Recognition of a bacterial cysteine methyltransferase by a nanobody

The target was a bacterial cysteine methyltransferase, and the site was a largely helical surface with aromatic, polar and basic side chains. The binder was a nanobody of 121 residues.

Target sequence: MKEPNERYRNFFHDVYEVVRLIPPGRVSTYGAIAGYLGSRQGARTVGWAMQAAHALSGPEYVPCHRVINRLGVLTGKQFFGSPTAMQEALEAEGVPIIDDQVQDFAQRFWDPSTELQA

Starting nanobody sequence: QVQLVESGGGSVQAGGSLRLSCAASGVVSSIDFMGWFRQAPGKQREFVAAINLGYGTTYYADSVKGRFTITRDNAKNTMYLQMDSLKPEDTAVYYCNADVLTSTGPMIFYWGQGTQVTVSS

Predicted starting complex, target first:
Amino acid sequence: MKEPNERYRNFFHDVYEVVRLIPPGRVSTYGAIAGYLGSRQGARTVGWAMQAAHALSGPEYVPCHRVINRLGVLTGKQFFGSPTAMQEALEAEGVPIIDDQVQDFAQRFWDPSTELQA
Amino acid sequence: QVQLVESGGGSVQAGGSLRLSCAASGVVSSIDFMGWFRQAPGKQREFVAAINLGYGTTYYADSVKGRFTITRDNAKNTMYLQMDSLKPEDTAVYYCNADVLTSTGPMIFYWGQGTQVTVSS
């Protein structure tokens, strides 16, 4: 049984670890990550973790551009260095974006609950 | 809807302390998280600290952990950032930020206008 305080203390770092495992060219969602980690605080807390992570670099880098909302929309783009930076990062990995929305979302969706289950 | 006003910024010598305040007004009952970001000239805005208003859980950037403390006074709808052991690299405009809980809406963040913190060596 997890201790409640330990779970909350480590949650941002747990999110970082999951997001680092998303392959280039794939995307996941705030809700899917929250569900995998068992967060009672849900997708919004994952969103705050992404805001905290976007400036991390080097060995601490987190590919925040690979995390989008459940409709495939780049709602996190405001926290990147320019209005188009999140889109450009995804397009560089072969993920097509139209009107802030990932195209072919079903094919590109990476669900940690299925991808990381052993 | 929600307005955020920062105060408490200023100039201080390295090793000193400052306390920032962020007063929230408007539809404050819908705020789920509050936090602080900072931006130095020519740099990306970076996360500093956040607090979940329901559970009271706090989160800190590694660069400020152990030196900064975020707290909230629910009676005044005010969030505080106590900044101790300040370093020149903490020099930035500090922005208060809030996330509003909606049933189905996107994450919508409200921002204050910022307060300048300058730490001289």

All structures and changes in binding described here came from computation, not from measurement.

In the starting model, target W48 lay among binder residues F33, F37, F47, A50, N97, D99 and F109, drawn from the framework and all three binding loops (CDR1, CDR2 and CDR3). Target R44 formed a salt bridge with binder D99, and target Q41 a hydrogen bond with binder Y59. Each trial altered the working design, meaning the best design up to that point.

In trial 1, A50Y/F109M made the predicted interaction far weaker relative to the starting design. Binder A50 in CDR2 had rested against target W48, and F109 in CDR3 against target W48, Q51 and F79. The variant could not be placed reliably on the target. Tyrosine may have crowded the tryptophan, or methionine may have been a poor replacement for a ring between aromatic neighbours, but the two effects were not separated. Neither substitution was kept.

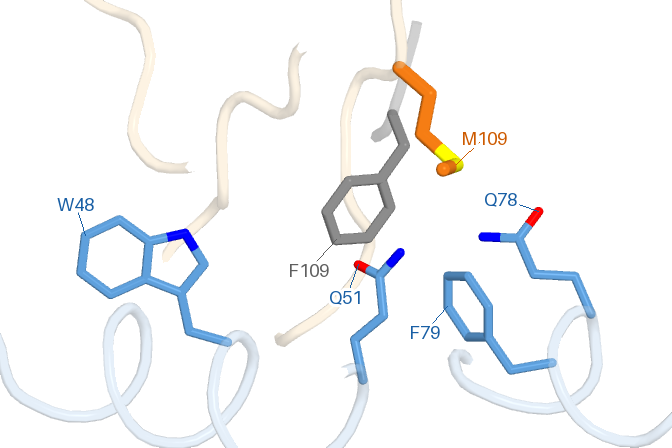
F109M is shown with target W48, Q51, Q78 and F79, with the old side chain in gray, the new one in orange and target residues in blue. Only one of the repeated predictions is pictured each time, with dashes for its possible hydrogen bonds; the text counts only contacts that most of the models share.

In trial 2, with N52V, affinity was expected to fall steeply. Binder N52 in CDR2 had only grazed target Q41, yet the variant had no dependable binding geometry. So slight a contact did not explain the loss, although a branched, nonpolar side chain might have disturbed the loop. Asparagine stayed.

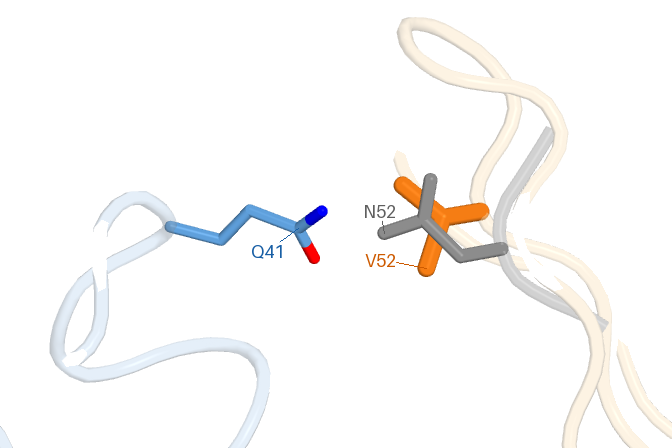
N52V is shown with target Q41.

In trial 3, F33M/G54K improved predicted affinity over the working design. In CDR1, M33 lay against target T45 and W48, as the phenylalanine had. Position 54 in CDR2 made no lasting contact before or after, and binder T57 lost its contact with target Y8. Flexible methionine may have fitted the helix better, but the gain could not be assigned to either substitution alone. Both were carried forward.

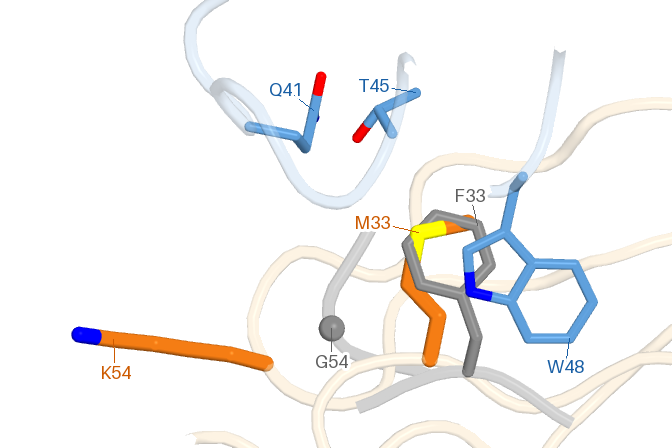
F33M/G54K is shown with target Q41, T45 and W48.

Carrying T102Q in trial 4, the binder was predicted to attach about as firmly as the working design. Threonine and glutamine at this CDR3 position each just brushed target R44, which suggested that the site was peripheral. The substitution was not adopted.

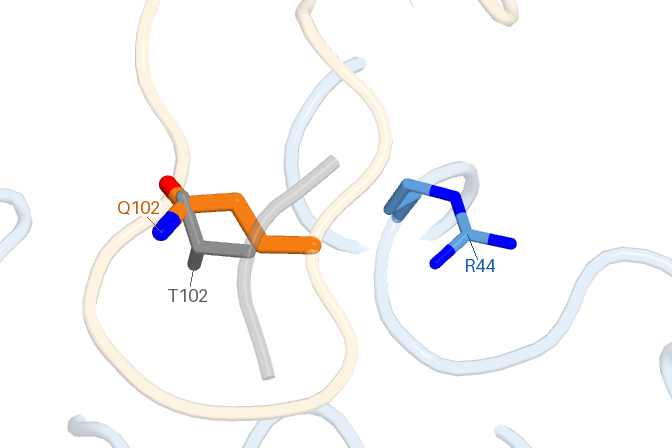
T102Q is shown with target R44.

With G35N in trial 5, the binder was modelled as binding far more loosely. Binder G35 in CDR1 had been in marginal contact with target W48, and no credible complex emerged for the variant. Glycine has no side chain, so asparagine probably took up room needed by the tryptophan or the binder residues around it. Glycine remained.

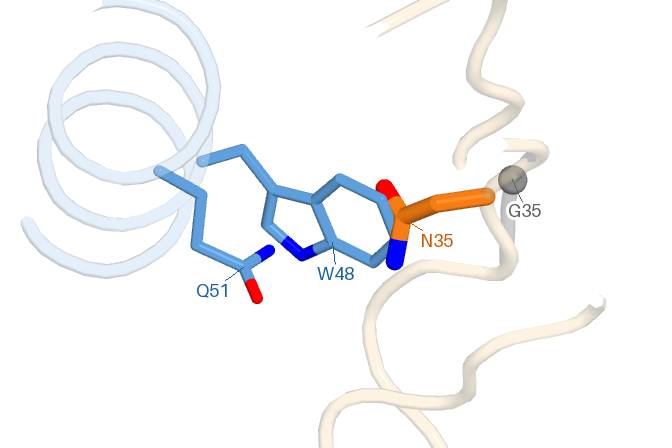
G35N is shown with target W48 and Q51, with the variant laid onto the earlier design's pose.

In trial 6, computed affinity following I108V stayed close to that of the working design. Binder I108 in CDR3 had skimmed target Q78, whereas the shorter valine made no persistent contact. That light touch apparently contributed little, and the working design was left unchanged.

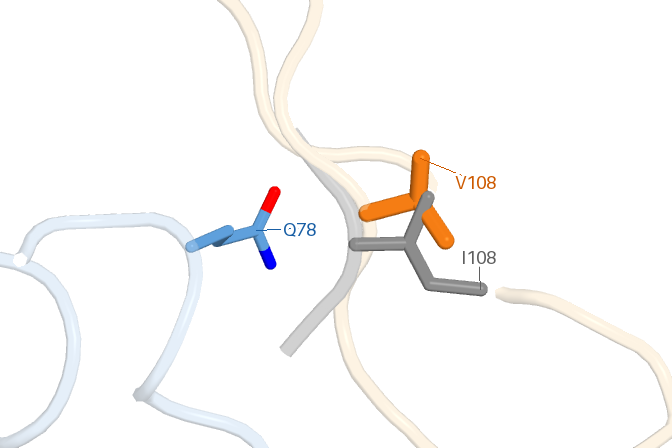
I108V is shown with target Q78.

In trial 7, M107Q made the predicted interaction stronger relative to the working design. Binder M107 in CDR3 had lain against target Y30, R44 and G47, with a backbone hydrogen bond to target Q78. Glutamine gave up most of these contacts but stayed against R44 and formed a hydrogen bond to its backbone. An amide can make a directional bond to the main chain, which here seemed to be worth more than the broader contact of methionine. Q107 entered the working design.

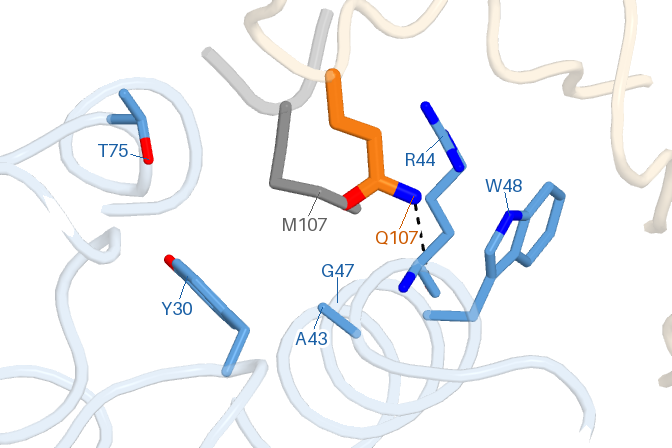
M107Q is shown with target Y30, A43, R44, G47, W48 and T75.

In trial 8, with D99E, affinity was expected to drop sharply. In the working design, D99 in CDR3 both lay against target W48 and hydrogen-bonded to it. The glutamate variant had no well-defined placement. Because the charge was conserved, the likely difficulty was geometric, with the extra methylene pushing the carboxylate out of position. Aspartate was retained.

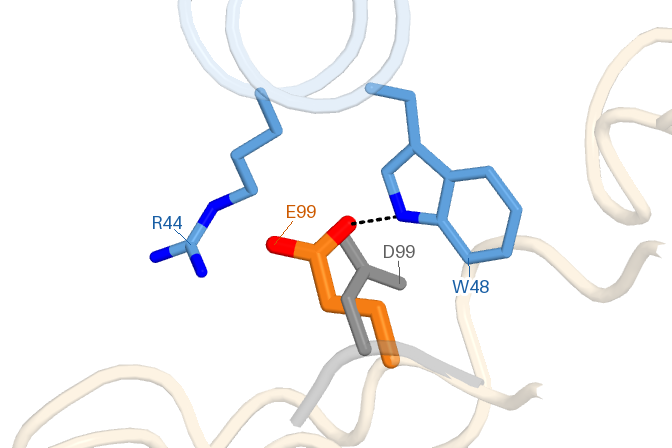
D99E is shown with target R44 and W48.

In trial 9, Y59S/N97M left predicted affinity greatly diminished. Binder Y59 in CDR2 had covered target F11, F12 and T45 and hydrogen-bonded to target Q41. Binder N97 in CDR3 had met target W48 and hydrogen-bonded to target Q51. The variant yielded no trustworthy complex. Serine lacks the ring and reach of tyrosine, and methionine lacks the amide of asparagine, so either or both could have been responsible. The pair was discarded.

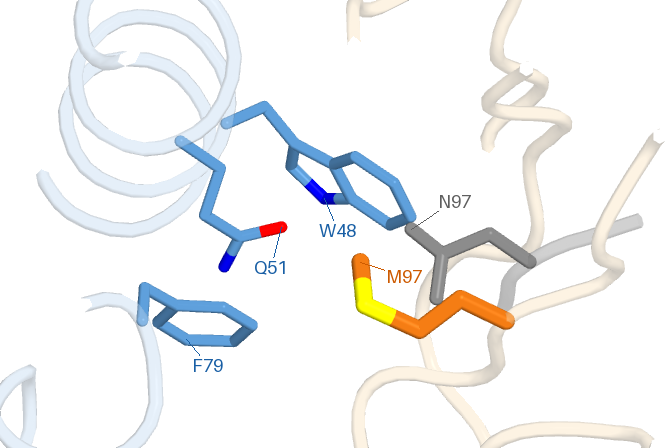
N97M is shown with target W48, Q51 and F79.

Carrying D99T in trial 10, the binder was predicted to attach far less firmly. Where aspartate had held target W48 by close contact and a hydrogen bond, the threonine variant could not be positioned with confidence. Threonine is short and polar but branched and uncharged. Together with D99E, this suggested that the position needed both the carboxylate and the length of aspartate, which again stayed.

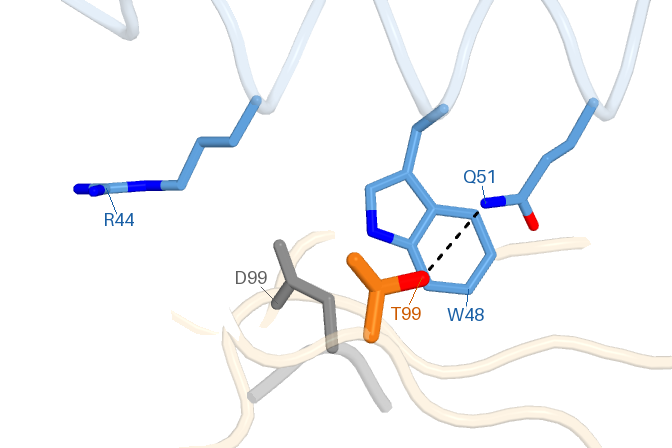
D99T is shown with target R44, W48 and Q51.

With D32G in trial 11, the binder was modelled as binding more tightly. This CDR1 position made only glancing contact with target R44 before and after. The differences appeared elsewhere: binder M33 and D99 both closed against R44, and D99 regained the salt bridge seen in the starting model. Removing a competing negative charge may have freed the arginine to pair with D99, or glycine may have let the loop relax. G32 was carried forward.

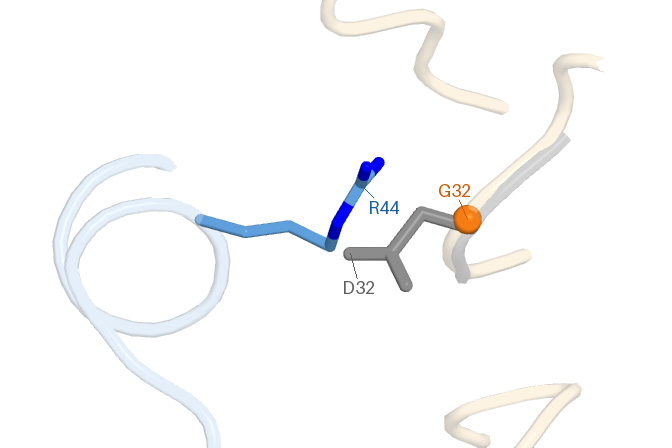
D32G is shown with target R44.

In trial 12, computed affinity following T57I/T104S decreased from that of the working design. Binder T57 in CDR2 had by then formed a hydrogen bond with target Q41, whereas isoleucine, lacking a hydroxyl, merely leaned on that residue. In CDR3, T104 had made no stable contact, and serine just reached target R70. The lost hydrogen bond was a plausible cause, though this trial alone could not establish it. Neither substitution was kept.

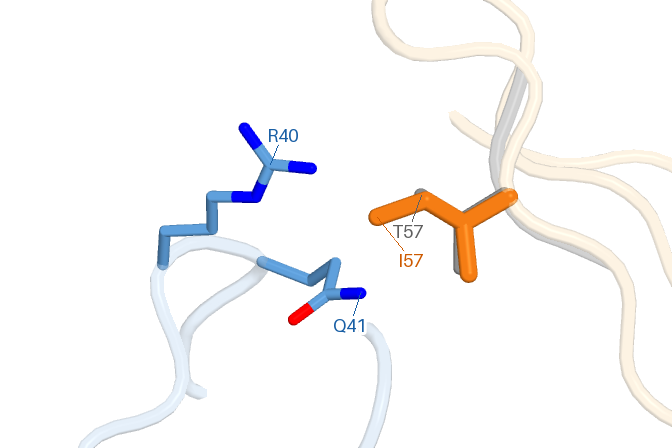
T57I is shown with target R40 and Q41.

In trial 13, Q107R made the predicted interaction far weaker relative to the working design. Binder Q107 had sat against target R44 and bonded to its backbone. Arginine made only faint contact with target A43, R44 and G47, and the binder shifted on the site. A longer, positively charged side chain was probably hard to accommodate beside the target's own arginine. Glutamine remained.

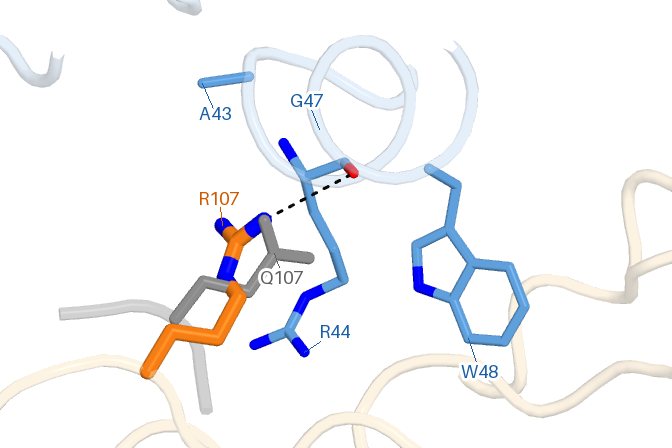
Q107R is shown with target A43, R44, G47 and W48.

In trial 14, with T57I alone, affinity was expected to decrease. The hydrogen bond to target Q41 was again lost, and this time the isoleucine settled against target R40. T57I was thus unfavorable without T104S, which supported the inference that nonpolar contact did not make up for the threonine hydroxyl. It was not adopted.

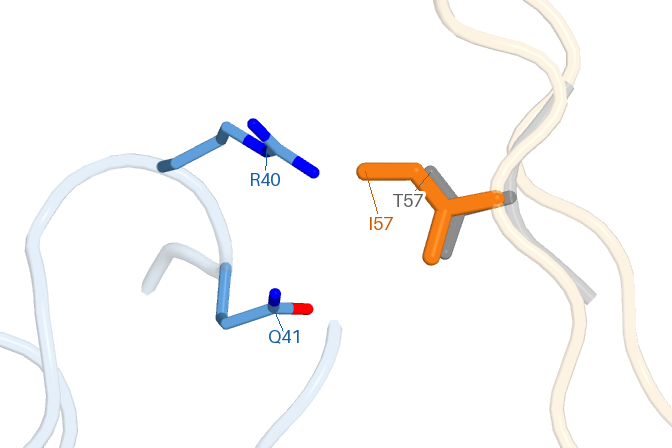
T57I is shown with target R40 and Q41.

In trial 15, N97F left predicted affinity far below that of the working design. Binder N97 had adjoined target W48 and hydrogen-bonded to target Q51, and the variant found no reliable binding arrangement. Phenylalanine could not supply that bond and may have crowded the tryptophan. The result with methionine in trial 9, also larger and nonpolar, was consistent with this reading. Asparagine was retained.

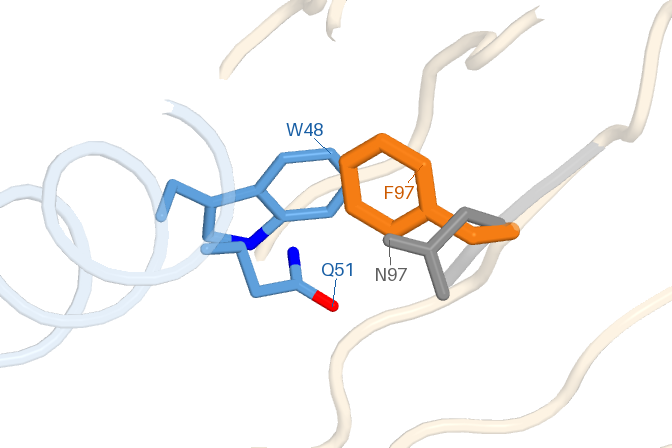
N97F is shown with target W48 and Q51, with the variant laid onto the earlier design's pose.

Carrying L101M in trial 16, the binder was predicted to attach with about equal firmness. Leucine and methionine at this CDR3 position both lay along target R44, and an added contact between binder F37 and target A52 brought no evident benefit. Either nonpolar side chain seemed adequate beside the arginine, and leucine stayed.

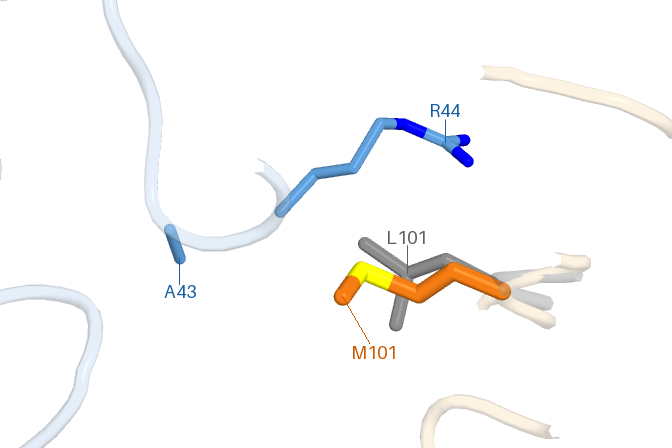
L101M is shown with target A43 and R44.

The best design overall was the one reached in trial 11, which carried D32G/F33M/G54K/M107Q. It was predicted to bind far better than the starting nanobody, and its interface was modelled with confidence.

Final nanobody sequence: QVQLVESGGGSVQAGGSLRLSCAASGVVSSIGMMGWFRQAPGKQREFVAAINLKYGTTYYADSVKGRFTITRDNAKNTMYLQMDSLKPEDTAVYYCNADVLTSTGPQIFYWGQGTQVTVSS

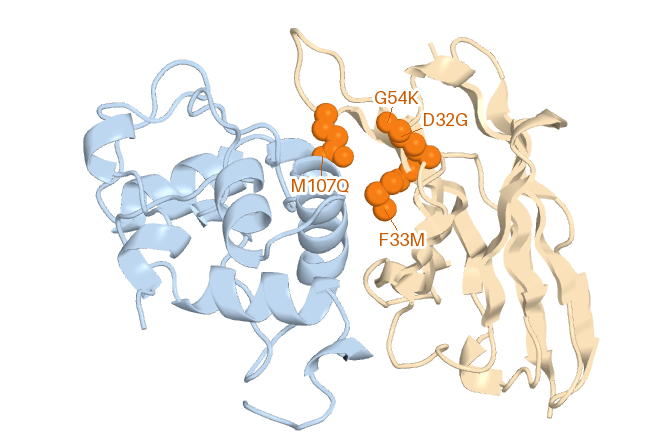
The whole final complex is shown with the target in pale blue, the binder in pale orange and the side chains that differ from the start as orange spheres.

The predictions favored a binder that enclosed target W48 and held target R44 beside it. Binder M33, F37, A50 and F109 supplied nonpolar surface around the tryptophan, with glycine at position 35 apparently leaving room. Short polar side chains completed the enclosure: aspartate at 99 bonded to both target W48 and R44, and asparagine at 97 to target Q51. Around target R44, the models favored glutamine at binder position 107, leucine or methionine at 101, and glycine over aspartate at 32. On the flank, binder F47 and Y59 covered target F12, and threonine at 57 offered a hydrogen bond to target Q41.

Binder positions 102 and 108 tolerated the substitutions tried without predicted gain. The predictions argued against added bulk at 35 or 97, glutamate or threonine at 99, arginine at 107, and branched nonpolar side chains at 52 or 57. They also disfavored A50Y/F109M and Y59S/N97M as pairs, although the separate needs of positions 50, 59 and 109 remained untested.